# Reading the interface between a minibinder and a UPF0102 protein

The surface this binder covers combines a helix, several strands and neighbouring loops, with hydrophobic side chains lying among charged ones. It belongs to the UPF0102 protein A3H86_03655 from Candidatus Roizmanbacteria, and the sequence shown may be one domain of it. The binder is a helical miniprotein of 69 residues.

Target: MFNRYKVGQLGEDYAKTYLQDKGYRIVAQHHTSQWGELDIVAKKSNKLVFIEVKTRVGLGKGYPFEAVTRTKVRHLMRSIQYFLLKNDYRGYKLSLDVVSVLLNQDYTLKQIKHYETLLPNL

Starting binder: QELEELKLEKILLAFMILIAYIESGDPNPEKAKKVYSLASKIMAIGLESEEEIEEFEELLKELREVVSQ

Predicted starting complex, target first:
């Protein structure tokens, strides 16, 4: 049985393969700053996409809705702003996506869902 | 500028609510479609007029209610 860290890495590897098969180019993975980690940053055409990967195994269910705080929002914001400061992507359209990875109990892939947000110009 | 940062913070709030919903593993497909639709609308709204601010707050309230059951 994998610990949570290894499960997360496996989910990100599945998400990466899925995105590459869809024509995305991965430009960063596990991008760490003082505010936290960006899971995957990818691009497709003139779109730069920040992707959060959420991985679950089996029938586990939890609902941490109360965990969404202003501090966490600001940390994600700072992480994105820092990435854009250090990497020149001026002129790109930005997108925030979630890739949901559901694994079987034996850690094989059961389902991937890609939730794309069609952001207006910022 | 402070306005652009407020818009980004609004977008990220809706995005993080969507993430929390997906992470919950709720299997209801109609609820999933509604949550995604509401989050997408919230992320698209400007915050330049009083009407837009009110619409944002109403949609955010609806999103929180839907994700709560």
């Amino acid at each position: 049985m994998f610990n949570r860290y290894k499960v997360g890495q496996l989910g990100e590897d599945y998400a990466k393969t899925y995105l590459q098969d869809k024509g995305y180019r991965i430009v960063a993975q596990h991008h760490t700053s003082q505010w936290g980690e960006l899971d995957i940053v990818a691009k497709k055409s003139n779109k730069l996409v920040f992707i959060e990967v959420k991985t679950r195994v089996g029938l586990g269910k939890g609902y941490p809705f109360e965990a969404v705080t202003r501090t966490k929002v600001r940390h994600l914001m700072r992480s994105i702003q820092y990435f854009l400061l250090k990497n020149d992507y001026r002129g790109y359209k930005l997108s925030l996506d979630v890739v949901s990875v559901l694994l079987n109990q034996d850690y094989t892939l059961k389902q991937i869902k890609h939730y794309e947000t069609l952001l207006p110009n910022l | 500028q402070e306005l652009e940062e407020l818009k980004l913070e609004k977008i990220l709030l809706a995005f993080m609510i969507l993430i929390a919903y997906i992470e919950s593993g709720d299997p209801n497909p109609e609820k999933a479609k509604k949550v995604y639709s509401l989050a997408s609308k919230i992320m698209a709204i400007g915050l330049e007029s009083e009407e837009e601010i009110e619409e944002f707050e109403e949609l955010l309230k609806e999103l929180r209610e839907v994700v709560s059951q």

All structures and binding outcomes here are computed predictions, with no experiment behind them. Each step makes one or more replacements in the parent sequence, meaning the best binder so far, and is compared with it.

## The target helix and the loop before it

Q: In step 1, binder E9, on the first helix, forms a salt bridge with target R70. Does E9->D give the target a stronger partner?

A: No, a weaker one is predicted, and the parent stays. The variant has no reliable pose. Aspartate keeps the charge but is one carbon shorter, so it may struggle to reach the arginine.

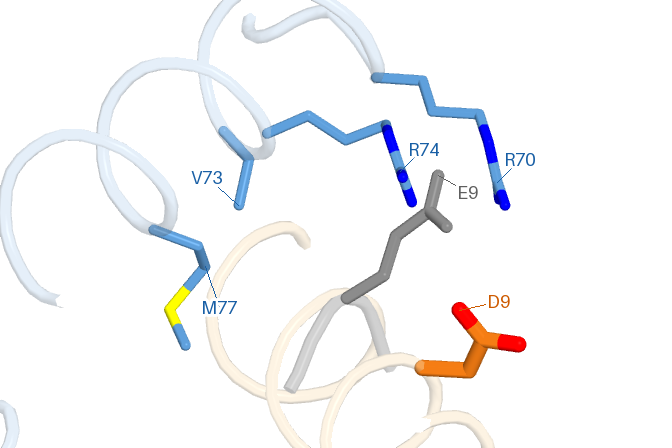
E9->D with target R70, V73, R74 and M77, showing the old side chain in gray, the new one in orange and target residues in blue. In every panel, a dashed line is a polar contact in that particular model; only those that persist from model to model count as bonds in the text.

Q: Binder M16 rests against K72, V73 and L76 of the target helix. With M16->I as the only difference in step 2, would binding remain the same?

A: No, it is predicted to decrease, so M16 stays. The model cannot place this variant with confidence. Isoleucine branches near the backbone and probably cannot follow the surface as flexible methionine does.

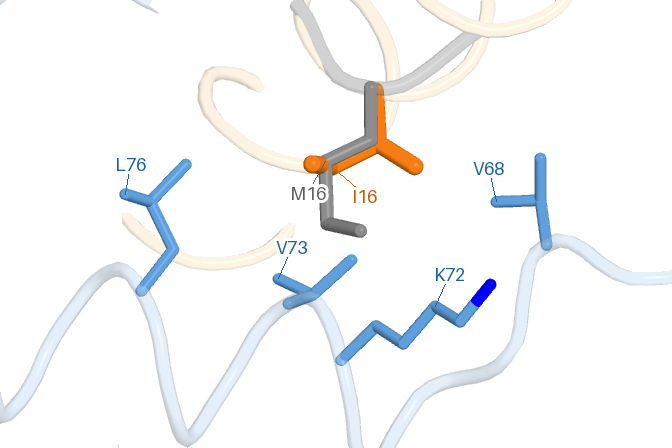
M16->I with target V68, K72, V73 and L76.

Q: Binder R64, on the third helix, lies against F65 in a target loop. What verdict would you give step 3, R64->Y?

A: Very favourable; predicted binding rises sharply, and this becomes the parent sequence. Y64 hydrogen-bonds to the backbone of target V68, and the pose shifts. Binder L8 leaves target Q81 for L119 and P120, and binder E9 gains target R74, while some other contacts lapse. The stiff ring may hold its hydroxyl where it can anchor this new arrangement.

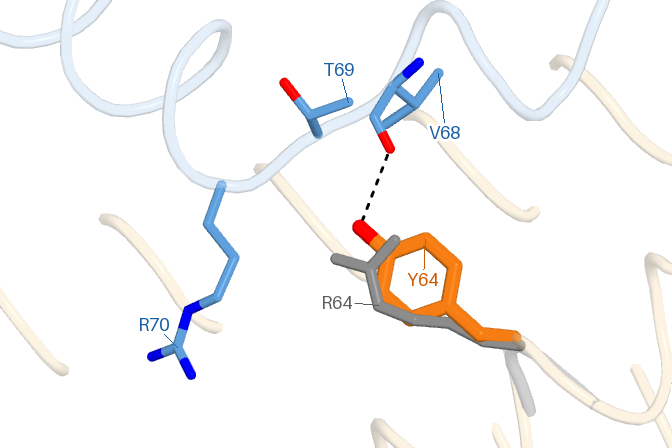
R64->Y with target V68, T69 and R70, the old binder laid onto the new pose.

## The strands and the loop around target F65

Q: Binder F15 now covers target strand residues L96, V98, Y115, E116 and T117. True or false: step 4, F15->R, weakens binding.

A: False; predicted binding barely shifts, and the parent is kept. R15 hydrogen-bonds to the backbone of target E116 and to T117, against which it also rests. These polar bonds seem to make up for the lost aromatic packing.

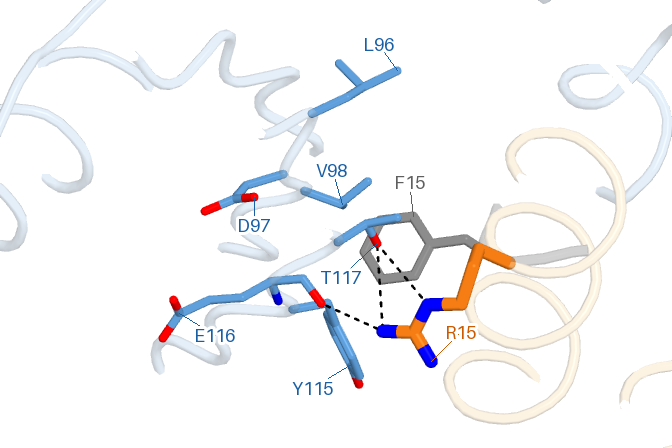
F15->R with target L96, D97, V98, Y115, E116 and T117.

Q: Binder I19 sits on target V98 and Y115, while binder E4 and S24 only graze target N121 and F65, respectively. Step 5 combines E4->Q, I19->F and S24->G: gain, loss, or wash?

A: A large predicted loss, so none is kept. No dependable pose emerges. Phenylalanine might crowd the strands, and glycine might loosen the binder's helix, but the effects cannot be separated.

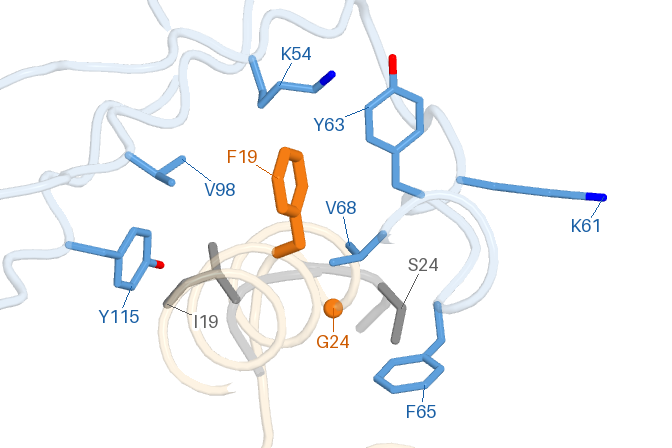
I19->F and S24->G with target residues including F65, V98 and Y115.

Q: Binder Y21, on the first helix, leans on target F65. Does step 6, Y21->L, make a stronger partner?

A: No, a much weaker one in the prediction, and Y21 stays. The variant's placement is uncertain. Leucine is hydrophobic, but it lacks the flat ring that probably suits the target's phenylalanine.

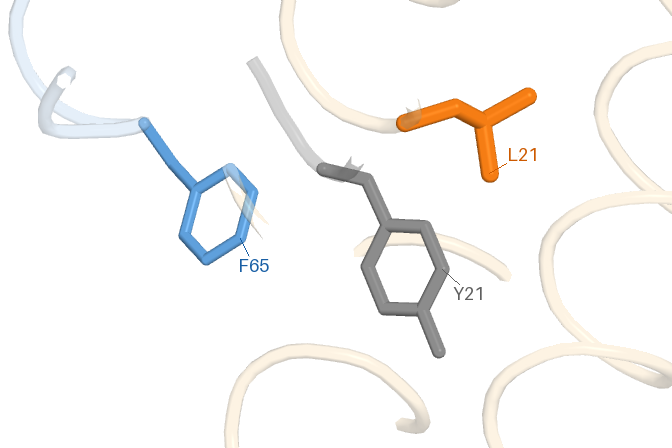
Y21->L beside target F65, the variant laid onto the earlier design's pose.

Q: Binder L60, on the third helix, touches target R70. If step 7 changes only L60->Y, would binding remain the same?

A: No, it is expected to fall, and the parent stands. Y60 finds no lasting target contact. The pose moves, and binder L8 trades target L119, P120 and L122 for Q81. The larger ring may not fit where leucine does, displacing the binder.

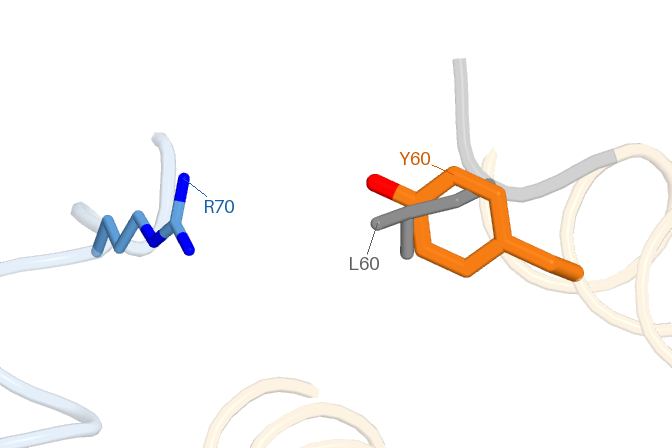
L60->Y beside target R70.

Q: Step 8 returns to binder Y21 and its contact with target F65. What is your verdict on Y21->V?

A: Very unfavourable; predicted binding drops steeply, and valine is discarded. Again the model settles on no trustworthy pose. Two smaller aliphatic residues now give similar results, suggesting that this position needs tyrosine's size, ring or hydroxyl.

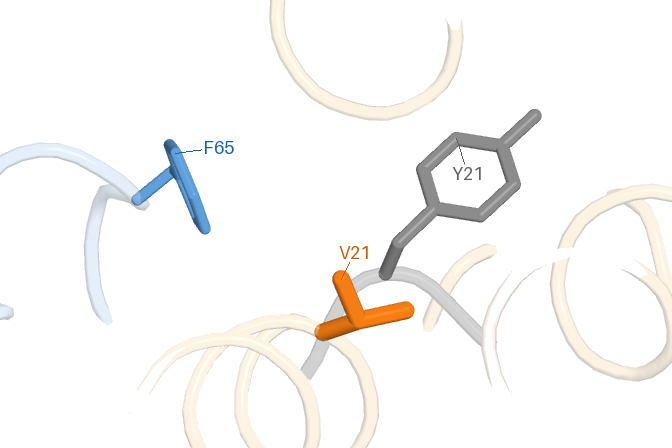
Y21->V beside target F65.

## The target's tail, strands and helix

Q: Binder L8 nestles among target M77 and the C-terminal tail residues L119, P120 and L122. True or false: step 9, L8->R, weakens binding.

A: True, predicted binding becomes much weaker, so L8 stays. Of those partners, R8 keeps only L122. Binder E5 also loses its salt bridge with target R78, and binder E9 comes away from target R74 and M77. A charged group is probably unwelcome in this hydrophobic patch.

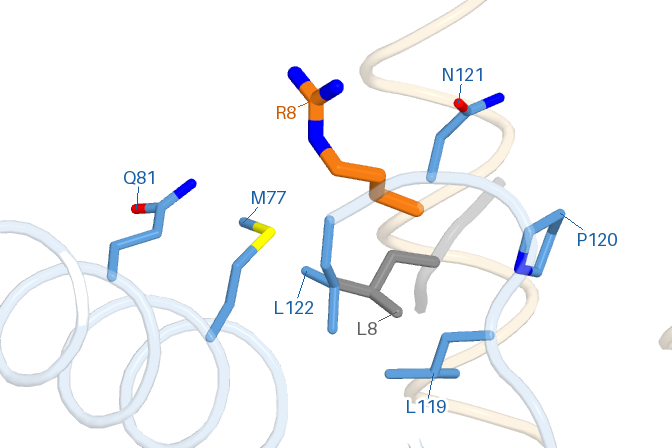
L8->R with target M77, Q81, L119, P120, N121 and L122.

Q: Binder E23 forms a salt bridge with target R56 and hydrogen-bonds to target S100 and Y115. Quick check on step 10, E23->S: gain, loss, or wash?

A: A heavy predicted loss, and the parent is unchanged. The pose shifts, leaving S23 with a backbone-to-backbone hydrogen bond to target Y63, while binder L8 slips off target L119 and P120. Serine, short and uncharged, apparently cannot sustain glutamate's polar network.

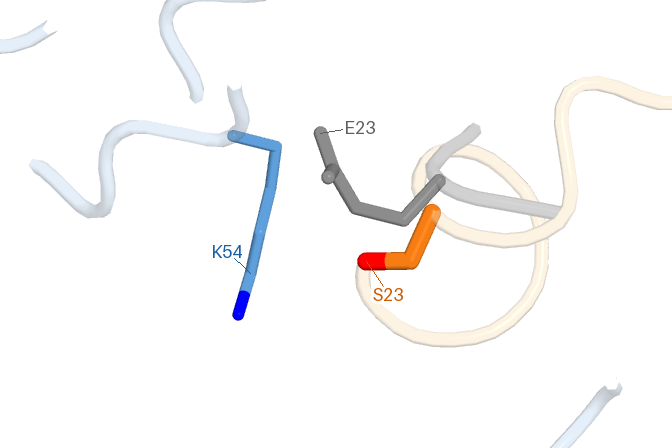
E23->S with target K54, the old binder laid onto the new pose.

Q: In the current parent, binder M16 contacts target V68 and L76. Does step 11, M16->A, offer the target a stronger partner?

A: No, a weaker one is computed, and methionine remains. A16 touches V68 but no longer L76. The binder shifts, and its L8 again loses target L119 and P120. Together with the isoleucine result, this suggests that position 16 needs reach as well as hydrophobicity.

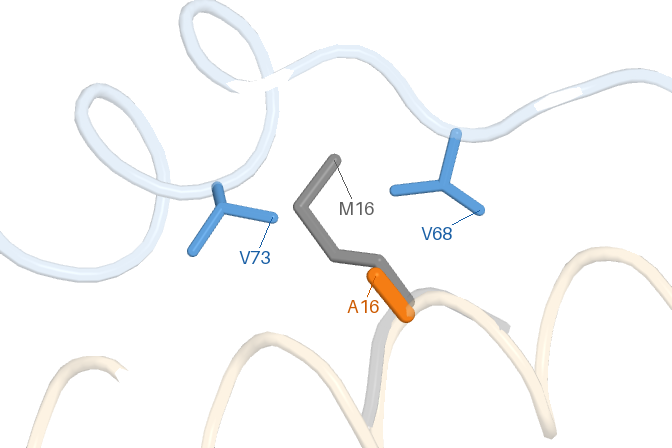
M16->A with target V68 and V73, the old binder laid onto the new pose.

## The hydrophobic patch around target M77 and L96

Q: Binder Q1 has no stable target contact, L8 sits between target M77 and the tail, and F15 covers the target strands. If step 12 makes Q1->M, L8->I and F15->R together, would binding remain the same?

A: No, it is predicted to increase, and all three enter the parent sequence. M1 has no lasting contact here. I8 keeps target M77, P120 and L122 but not L119, and R15 again hydrogen-bonds to target T117 and the E116 backbone. Binder L60 loses target R70. Since F15->R alone is neutral, the gain presumably involves the other replacements or the combination; the contacts do not say which.

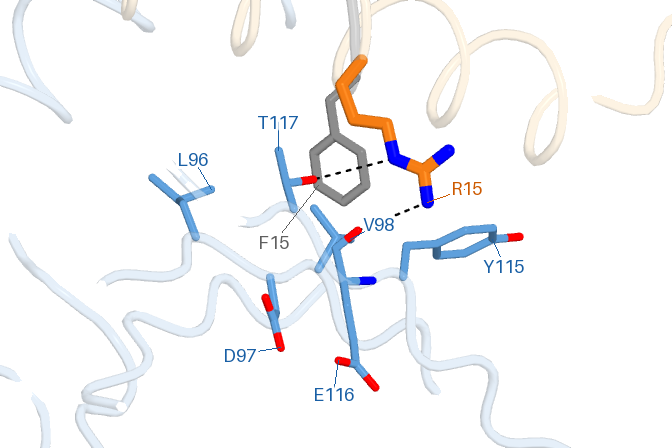
F15->R with target L96, D97, V98, Y115, E116 and T117.

Q: Binder L12 fits against target V73, M77, L96 and L119. What verdict would you give step 13, L12->I?

A: Favourable; predicted binding goes up, and I12 is carried forward. It touches the same target residues, and binder L60 regains target R70. Isoleucine's shape may suit the patch better, though the contacts explain little of the gain.

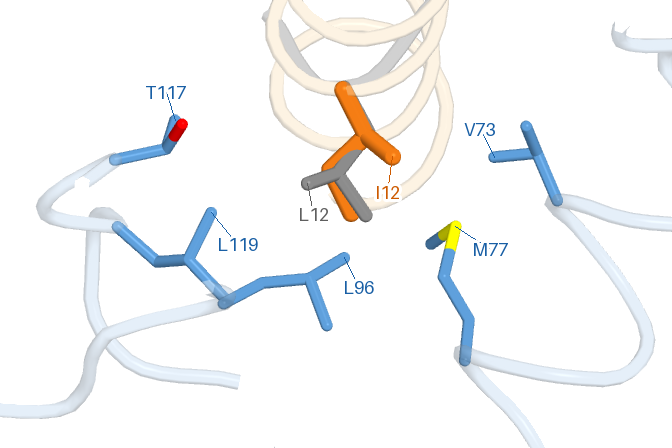
L12->I with target V73, M77, L96, T117 and L119.

Q: Binder L6 brushes target R70, I12 occupies that same patch, and Y64 bonds to the backbone of target V68. True or false: step 14, with L6->E, I12->V and Y64->E, weakens binding.

A: True, by a wide margin in the prediction, so all three are dropped. Neither new glutamate holds a target contact, and V12 reaches only target V73 and L96. The salt bridge from binder E9 to target R70 also disappears. Thinner packing and the missing tyrosine bond are both plausible causes, but neither is isolated.

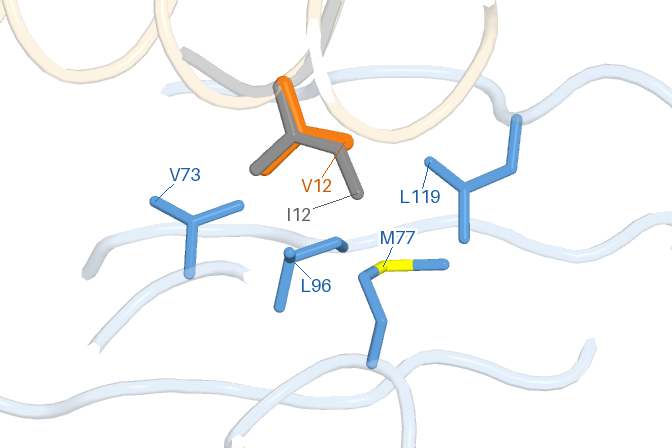
I12->V with target V73, M77, L96 and L119.

## The stretch from target F65 to R70

Q: Binder F56, on the third helix, makes only glancing contact with target R70. Step 15 is F56->Y: gain, loss, or wash?

A: A predicted wash, so the parent keeps F56. Y56 is just as marginal a contact for R70, although binder L13 picks up target V68. The added hydroxyl seems to find little to do at this edge.

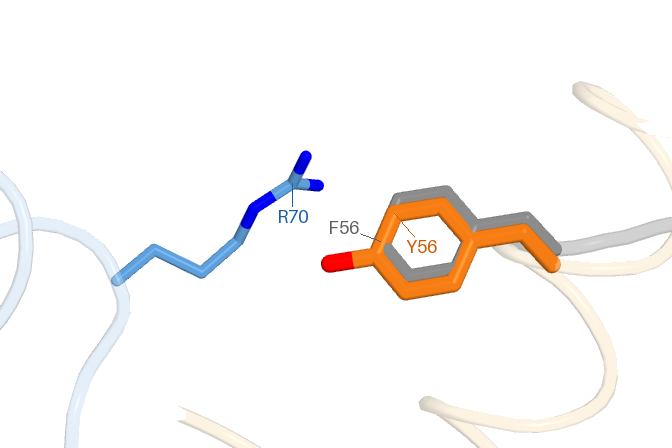
F56->Y beside target R70.

Q: Binder E5 skims target M77 and Q81, I17 lies on target F65 and V68, and S24 now rests on F65 too. Does step 16, with E5->S, I17->R and S24->D, make a stronger partner?

A: No, a far weaker one is predicted, and the parent stays. R17 keeps both contacts and adds a hydrogen bond to the V68 backbone. S5 grazes M77, while D24 leaves F65 and just brushes target G62, Y63 and P64. Binder E9 loses its bridge to target R70, and binder R15 trades its earlier hydrogen bonds for one to the backbone of target L118. New charges near F65 may unsettle the interface, but no single replacement can be blamed.

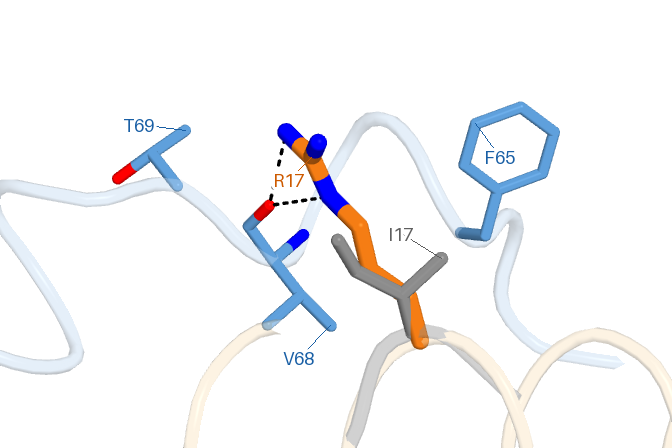
I17->R with target F65, V68 and T69.

## What this target wants from a binder

The best design comes from step 13 and carries Q1->M, L8->I, L12->I, F15->R and R64->Y. It is predicted to bind far better than the start, with a confidently modelled interface.

Final binder: MELEELKIEKIILARMILIAYIESGDPNPEKAKKVYSLASKIMAIGLESEEEIEEFEELLKELYEVVSQ

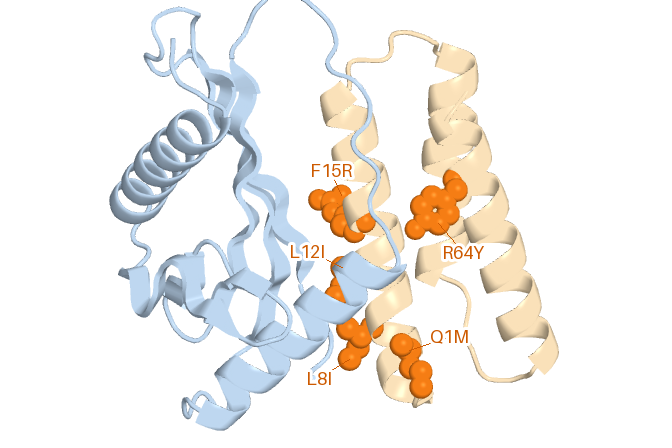
The final complex, with the target in pale blue, the binder in pale orange and side chains that differ from the start as orange spheres.

The predictions favour a hydrophobic face on the binder's first helix. Leucine or isoleucine at 8 meets target M77 and the tail, isoleucine at 12 covers target V73, M77, L96 and L119, and long, flexible M16 spans target V68 and L76. Target F65 is surrounded by binder I17, A20, Y21, S24 and V67, with tyrosine strongly preferred at 21 over the smaller residues tried.

Around that face, the predictions favour polar groups with enough reach: binder E9 for target R70 and R74, binder E23 for target R56, K113, S100 and Y115, and binder Y64 for the backbone of target V68. Position 15 accepts phenylalanine or arginine, and position 56 phenylalanine or tyrosine.

They argue against shortening the glutamates at 9 and 23, putting arginine at 8, using isoleucine or alanine at 16, trading Y21 for a smaller aliphatic residue, and enlarging L60 to tyrosine.